# Nanobody mutations against a LytTR family transcriptional regulator

The target is a bacterial LytTR family transcriptional regulator.

Target sequence: MHSQYCTSGKIPGKVFIKDGERCWIVNPDEIFLLESERNYSRVYFQNNKPLVYKSLIAVEGRIDPSKFVRVNRRQIINLDFIKSTRMSPDSSMILILQNGATVEVSRRNVQRLKSVLSF

Starting nanobody, numbered sequentially along the chain: QVQLVESGGGLVQSGDSLRLSCTASGRLAEFYLAGWYRQAPGKRRELVADITVLGDTTYADSVKGRFTISRDNTKDTVYLQMNSLKPEDTAVYYCNAEKDGEDFDYWGKGTQVTVSS

Co-folded model of the target and the binder:
Amino acid sequence: MHSQYCTSGKIPGKVFIKDGERCWIVNPDEIFLLESERNYSRVYFQNNKPLVYKSLIAVEGRIDPSKFVRVNRRQIINLDFIKSTRMSPDSSMILILQNGATVEVSRRNVQRLKSVLSF
Amino acid sequence: QVQLVESGGGLVQSGDSLRLSCTASGRLAEFYLAGWYRQAPGKRRELVADITVLGDTTYADSVKGRFTISRDNTKDTVYLQMNSLKPEDTAVYYCNAEKDGEDFDYWGKGTQVTVSS
């Protein structure tokens, strides 16, 4: 009966994430990274990383585009979790997240990220 | 197996406009990023413009204000409206698209744009 617990019941501002027997009720603002894994997306929040059966492009259509940005063909990040950035000599960009993880912004995505960050 | 087919290229005079089209044989909505590159003889292929599945656009500095990229997922087509063309815009224009998680891009065969003075 765990699937009923993970259906899209209406809890305002929350998303349900099911991975096997486990289900999370998540505030999207706590998600800091989304990552493509074949036909699944890995969703990172706090110390959790469940897989959802949804492609990254499908997930991208369901999240707030003012808070999340695609940075390469495999990763979407939450802007609120960027600690710092640096530019590489090849015009790519490295993001350092609040938890210390690093993410590479592909050259094609650098311009979009700069426009979002520069207000 | 998706194919990208460009059309709309040709010979025009400086100051003219052209509209390029790139039609995908599959669902364009499955591509998070689509766009246009160009390559003049003896030069590296360079990004001209791209557009995300959400409609966010990026332009090369040399074309900002003159070119407009758009996509129509109902026709599986990406457009490049090229206004105020200059001889420097002469190149083969290639359609390009990227899917989630794949290590390769999809490319069209290219369409020639020639701008005479």

All structures and binding effects here are computed predictions, and none has been measured.

## Candidate 1

G101E and F104Y alter the nanobody's CDR3, where both original residues hydrogen-bond through their backbones to target R73, and G101 also to R74. Predicted binding is reduced, and the complex has no reliable geometry. The close backbone approach at 101 may favor glycine.

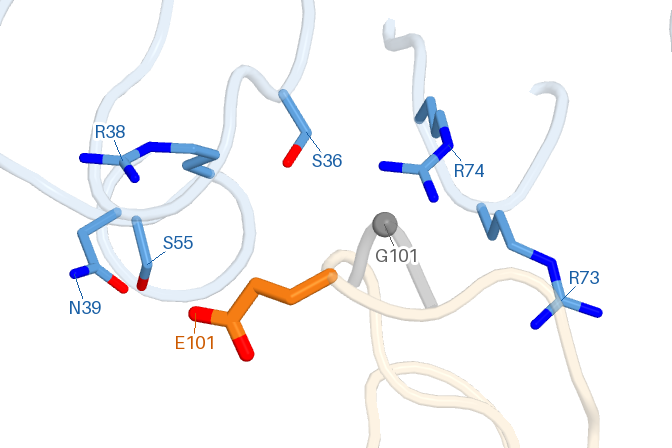
G101E near target R73 and R74, with the old residue gray, the new one orange and target residues blue. Here and below, any dashes link polar atoms that lie close in one sampled model; the text follows the consensus of the predictions, so the two can differ.

## Candidate 2

The starting design remains the template for F31W and D100G. F31 grazes target I57, while D100 hydrogen-bonds to the backbone of target L56 and I57 and pairs with R70. The mutations are predicted to weaken binding. No dependable pose emerges, but losing the anchoring carboxylate is a likely cost.

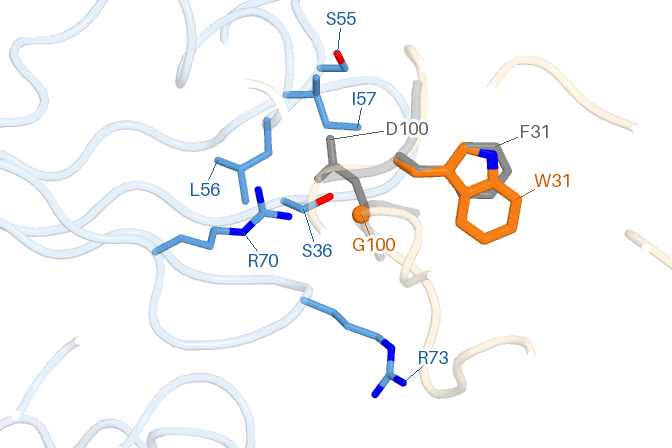
F31W and D100G beside target L56, I57 and R70.

## Candidate 3

F31L, Y32G and G101N come together. Beside the peripheral F31, Y32 rests against target I57, R70 and R73, while G101 bonds to R73 and R74. Predicted binding falls, with placement uncertain. Removing the tyrosine ring could leave a gap, though the other mutations may contribute.

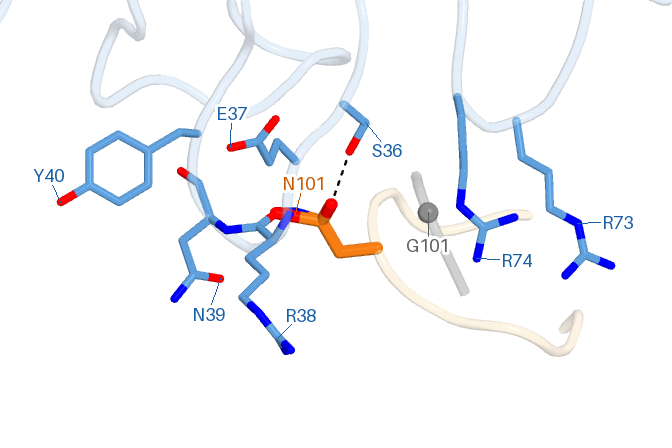
G101N near target N39, R73 and R74.

## Candidate 4

T58S, N96P and E98K all replace partners of target arginines: T58 hydrogen-bonds to R112, N96 to R108, and E98 forms salt bridges with R73 and R108. This set is predicted to destabilize the complex. The pose is unresolved, but lysine plausibly repels the arginines, and proline lacks asparagine's side-chain amide.

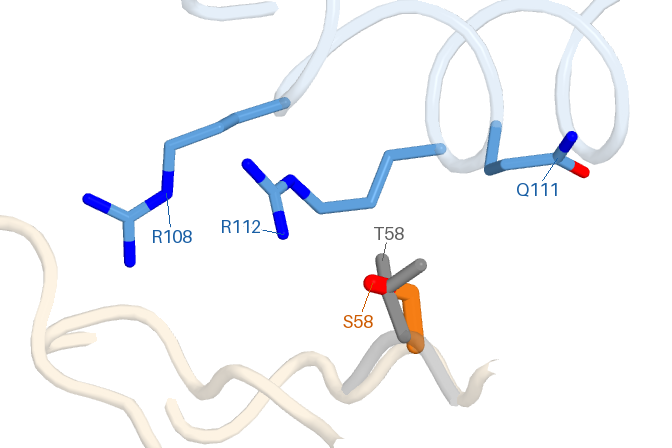
T58S, overlaid on the template's pose, with target Q111 and R112.

## Candidate 5

D50I replaces the salt-bridge partner of target R108 and R112, and N96D charges a residue hydrogen-bonded to R108. Binding is predicted to weaken, and the new contacts cannot be assigned. An acid at 96 apparently cannot make up for losing the one at 50.

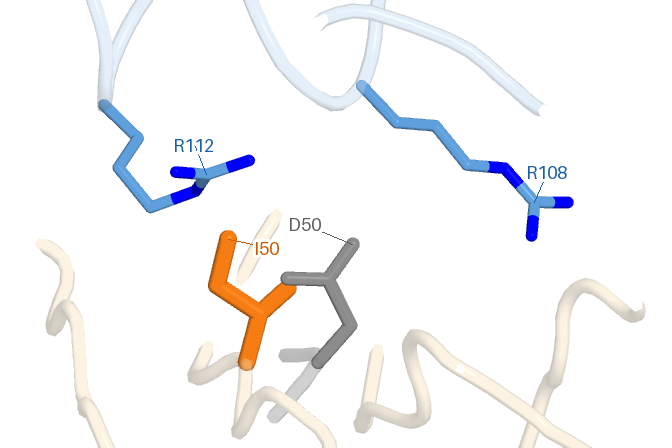
D50I facing target R108 and R112.

## Candidate 6

L33K changes a leucine lying against target R108, and G101Y the glycine bonded to R73 and R74. Predicted binding drops, with no well-defined arrangement. Either a positive charge beside R108 or a ring at the close backbone contact could be responsible.

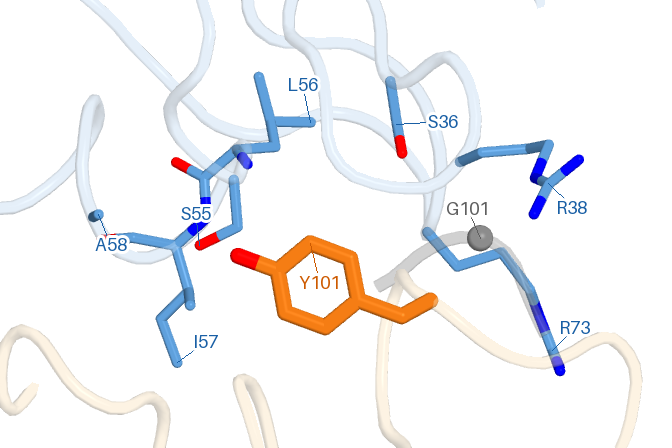
G101Y, superimposed on the template's pose, near target S55, I57 and R73.

## Candidate 7

L33F and D50W put aromatics where L33 touches target R108 and D50 pairs with R108 and R112. The pair is predicted to destabilize the complex. Without a trustworthy pose, crowding and lost charge pairing are only plausible explanations.

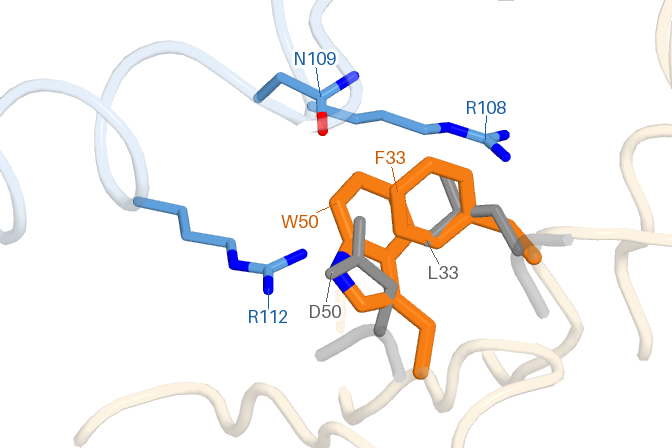
L33F and D50W around target R108, N109 and R112.

## Candidate 8

T58V accompanies N96D. T58 touches target Q111 and hydrogen-bonds to R112, while N96 hydrogen-bonds to R108. Predicted binding is improved, and both mutations enter the template.

V58 gives up the hydrogen bond and lies against Q111 and R112, while D96 forms a salt bridge with R108. Unlike candidate 5, this design keeps D50, so the new acid probably adds to the existing charge pairing. The valine may also contribute.

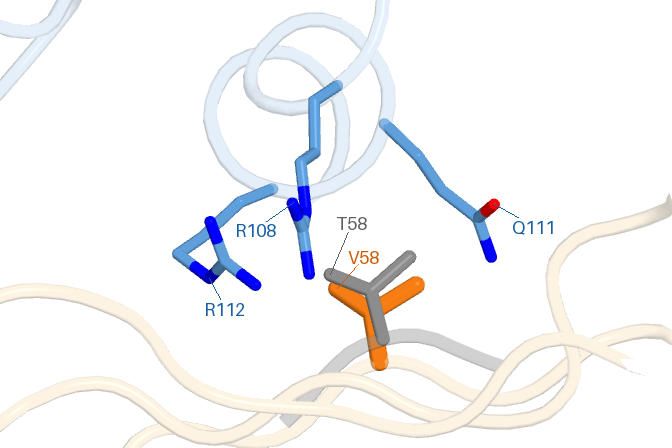
T58V alongside target Q111 and R112.

## Candidate 9

L54K replaces a contact with target E60, and D100K the aspartate holding the backbone of target L56 and I57. Predicted binding is greatly reduced, and no clear pose results. Lysine cannot accept backbone hydrogen bonds as aspartate does, which may outweigh any attraction between K54 and E60.

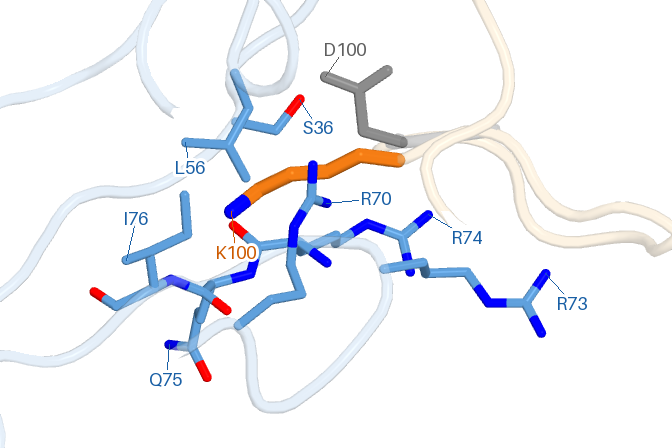
D100K, placed on the template's pose, among target L56, R70 and R73.

## Candidate 10

D103L and F104W change neighbors in CDR3. D103 pairs with target R74, and the F104 backbone bonds to R73. The mutations are predicted to weaken binding sharply. The geometry is uncertain, but leucine cannot keep the salt bridge, and tryptophan may be hard to accommodate.

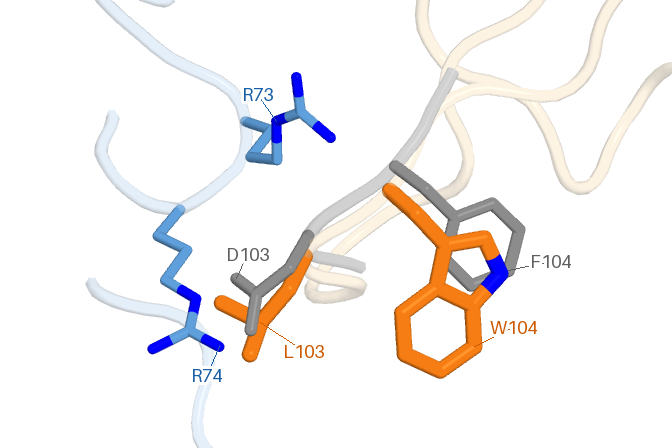
D103L and F104W by target R73 and R74.

## Candidate 11

E30L alters a residue skimming target I57, and V58I enlarges one seated against Q111 and R112. Predicted binding declines. No reliable contacts are available to explain it, though lost negative charge or extra bulk could matter.

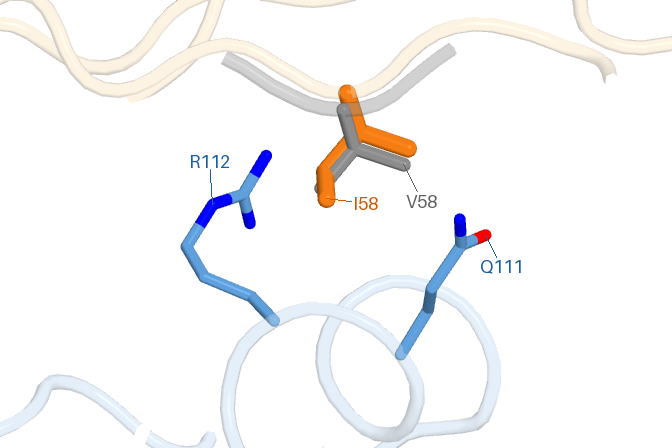
V58I next to target Q111 and R112.

## Candidate 12

L33I reshapes the side chain against target R108, while F104Y adds a hydroxyl to a residue whose backbone bonds to R73. Together they are predicted to strengthen binding greatly, and this becomes the template.

I33 still meets R108, and Y104 only brushes R73. Nearby, binder Y32 gains contact with target N72 and a hydrogen bond to N109, but loses its bond to the R73 backbone. Binder E98 gains packing against R108 as Y37 loses it, and D50 releases target R112. A subtle resettling of the interface may underlie the gain, but these contacts do not explain its size, and neither mutation is isolated.

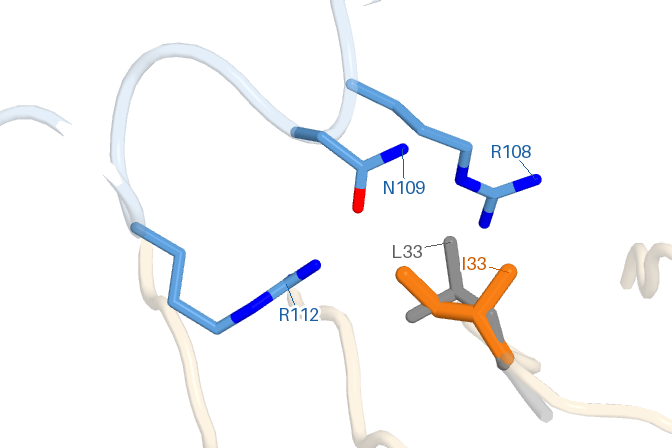
L33I with target R108, N109 and R112.

## Candidate 13

D96T and D100A remove the acids paired with target R108 and R70, respectively. D100 also grips the backbone of target L56 and I57. A large loss of predicted binding follows.

T96 bonds to R108 only through its backbone, A100 hardly reaches the target, and binder Y32 loses contact with I57. The missing carboxylates are the likely cause, since neither replacement can balance an arginine's charge.

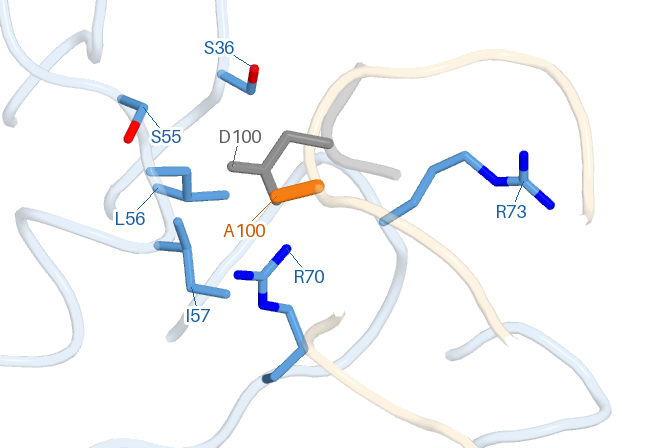
D100A opposite target L56, I57 and R70.

## Candidate 14

T52E changes a residue touching target R112, and K99Q one at the fringe of R73. Predicted binding is essentially unchanged, so the template stays.

E52 still lies against R112 but also approaches target E60, and Q99 remains marginal. Repulsion from E60 may cancel the benefit of extra negative charge on this mostly basic surface.

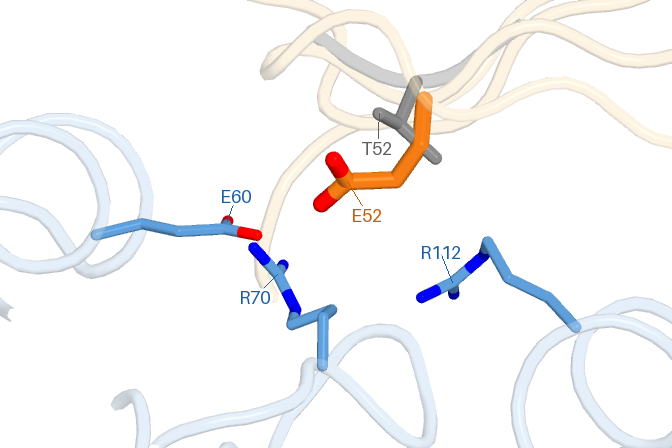
T52E near target E60 and R112.

## Candidate 15

G35N, D103T and Y104D are combined. G35 and Y104 lightly touch target R108 and R73, respectively, while D103 pairs with R74. The set is predicted to destabilize the complex severely, leaving its geometry unsettled. As in candidate 10, the acid at 103 is gone, and placing one next door apparently does not compensate.

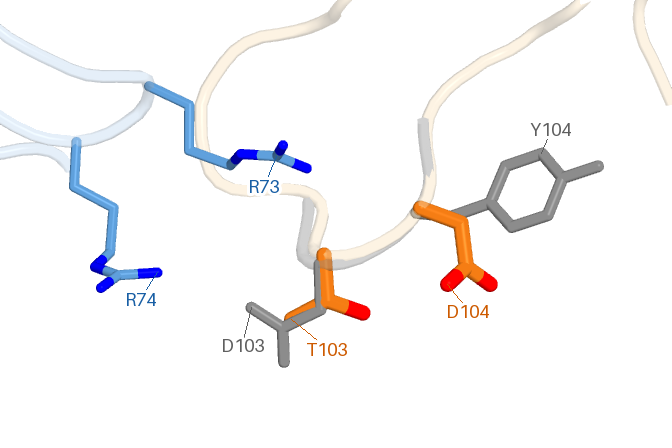
D103T and Y104D beside target R73 and R74.

## Candidate 16

I33L restores the original leucine against target R108, and D103S replaces the acid paired with R74. Predicted binding is much weaker.

L33 keeps its contact and S103 keeps a backbone bond to target R73, but the R74 salt bridge disappears. That loss fits the other results at 103, although reverting 33 may also cost something.

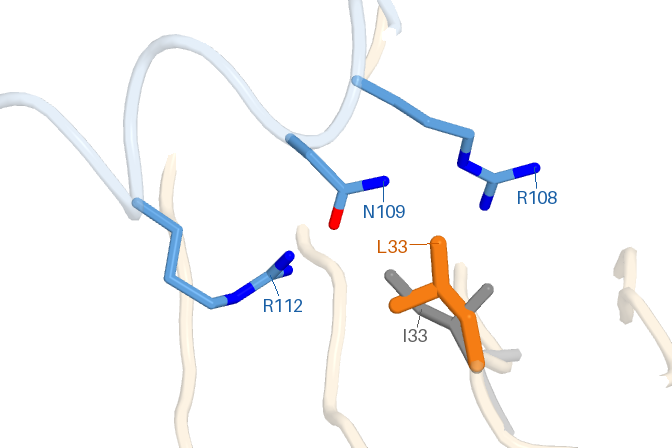
I33L near target R108 and N109.

## Candidate 17

A29G and E30D alter residues just within reach of target I57, while D56S changes one lying against R112. The combination is predicted to stabilize the complex, and all three mutations join the template.

G29 and D30 stay peripheral. S56 hydrogen-bonds to R112, and binder D50 regains its salt bridge to that arginine, while E98 loses some packing against target R108. Serine may help position R112, though the CDR1 mutations could share the credit.

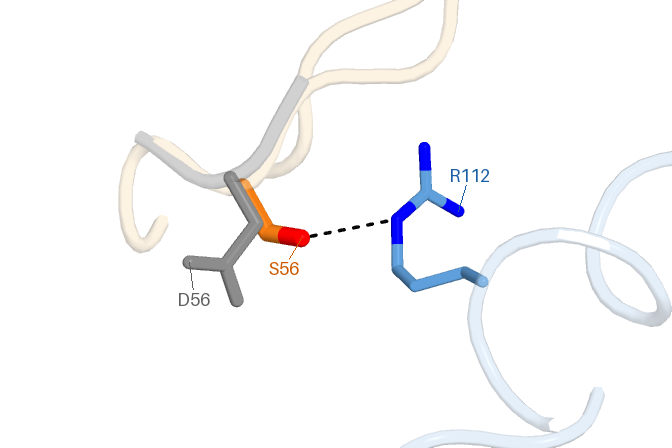
D56S with target R112.

## Candidate 18

S56L replaces the serine bonded to target R112, and Y104G strips the ring from a residue grazing R73. Predicted binding is reduced.

The new leucine leans on R112 without a hydrogen bond, and binder D50 loses its salt bridge there. G104 gains a backbone bond to R73. This supports a role for the serine hydroxyl in orienting R112, although glycine at 104 could also loosen CDR3.

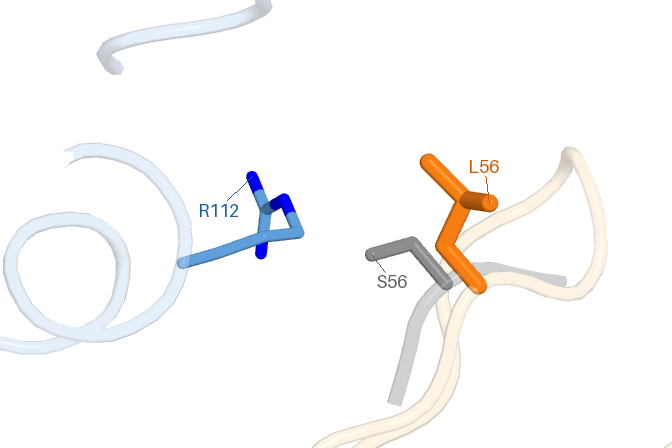
S56L beside target R112.

## Candidate 19

Y32M and I33V alter CDR1. Y32 contacts target I57, R70, N72 and R73 and hydrogen-bonds to N109, while I33 meets R108. Binding is predicted to weaken substantially.

M32 touches target L56, I57 and R70 but no longer engages N72, R73 or N109. V33 still contacts R108. Methionine probably cannot replace tyrosine's broad ring and hydroxyl, and the shorter valine may add to the loss.

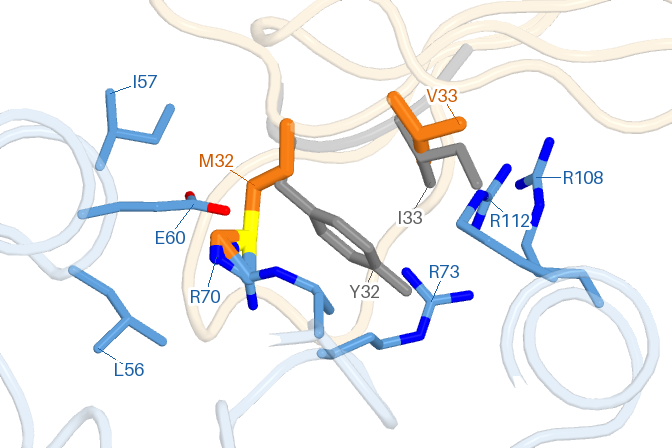
Y32M and I33V among target I57, R70, R73 and R108.

## The final design

Candidate 17 is the best overall, with predicted binding greatly improved over the start and a confidently modelled interface. It carries A29G, E30D, L33I, D56S, T58V, N96D and F104Y.

Final sequence: QVQLVESGGGLVQSGDSLRLSCTASGRLGDFYIAGWYRQAPGKRRELVADITVLGSTVYADSVKGRFTISRDNTKDTVYLQMNSLKPEDTAVYYCDAEKDGEDYDYWGKGTQVTVSS

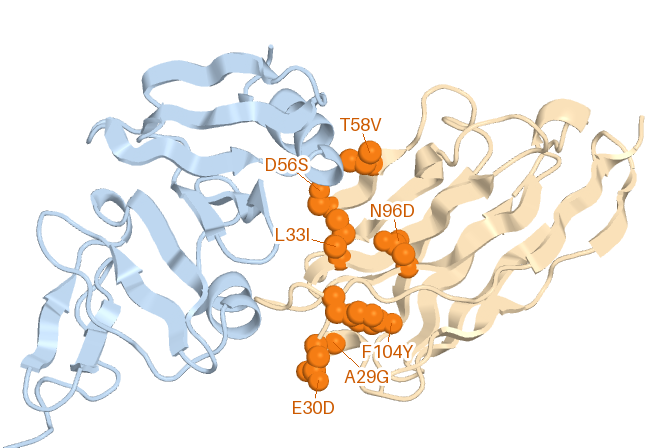
The final complex, with the target pale blue, the nanobody pale orange and side chains that differ from the start as orange spheres.

## What this target wants from a binder

The predictions favor precisely placed acids facing the target's arginines: binder D50 with R108 and R112, D96 with R108, E98 with R73 and R108, D103 with R74, and D105 with R73. Binder D100 pairs with target R70 and also holds the backbone of L56 and I57.

Around these charges, the favored nanobody has tyrosine at 32, compact branched side chains in I33 and V58, a small hydrogen-bonding residue at 56, and glycine at 101, where the backbones meet. Because the mutations come in groups, these individual preferences are inferences.

The predictions argue against removing the paired acids, introducing lysines near the target's arginines, or adding bulk at binder positions 33, 50 and 101. Extra negative charge seems useful only where it finds a partner, and shows no predicted benefit beside target E60.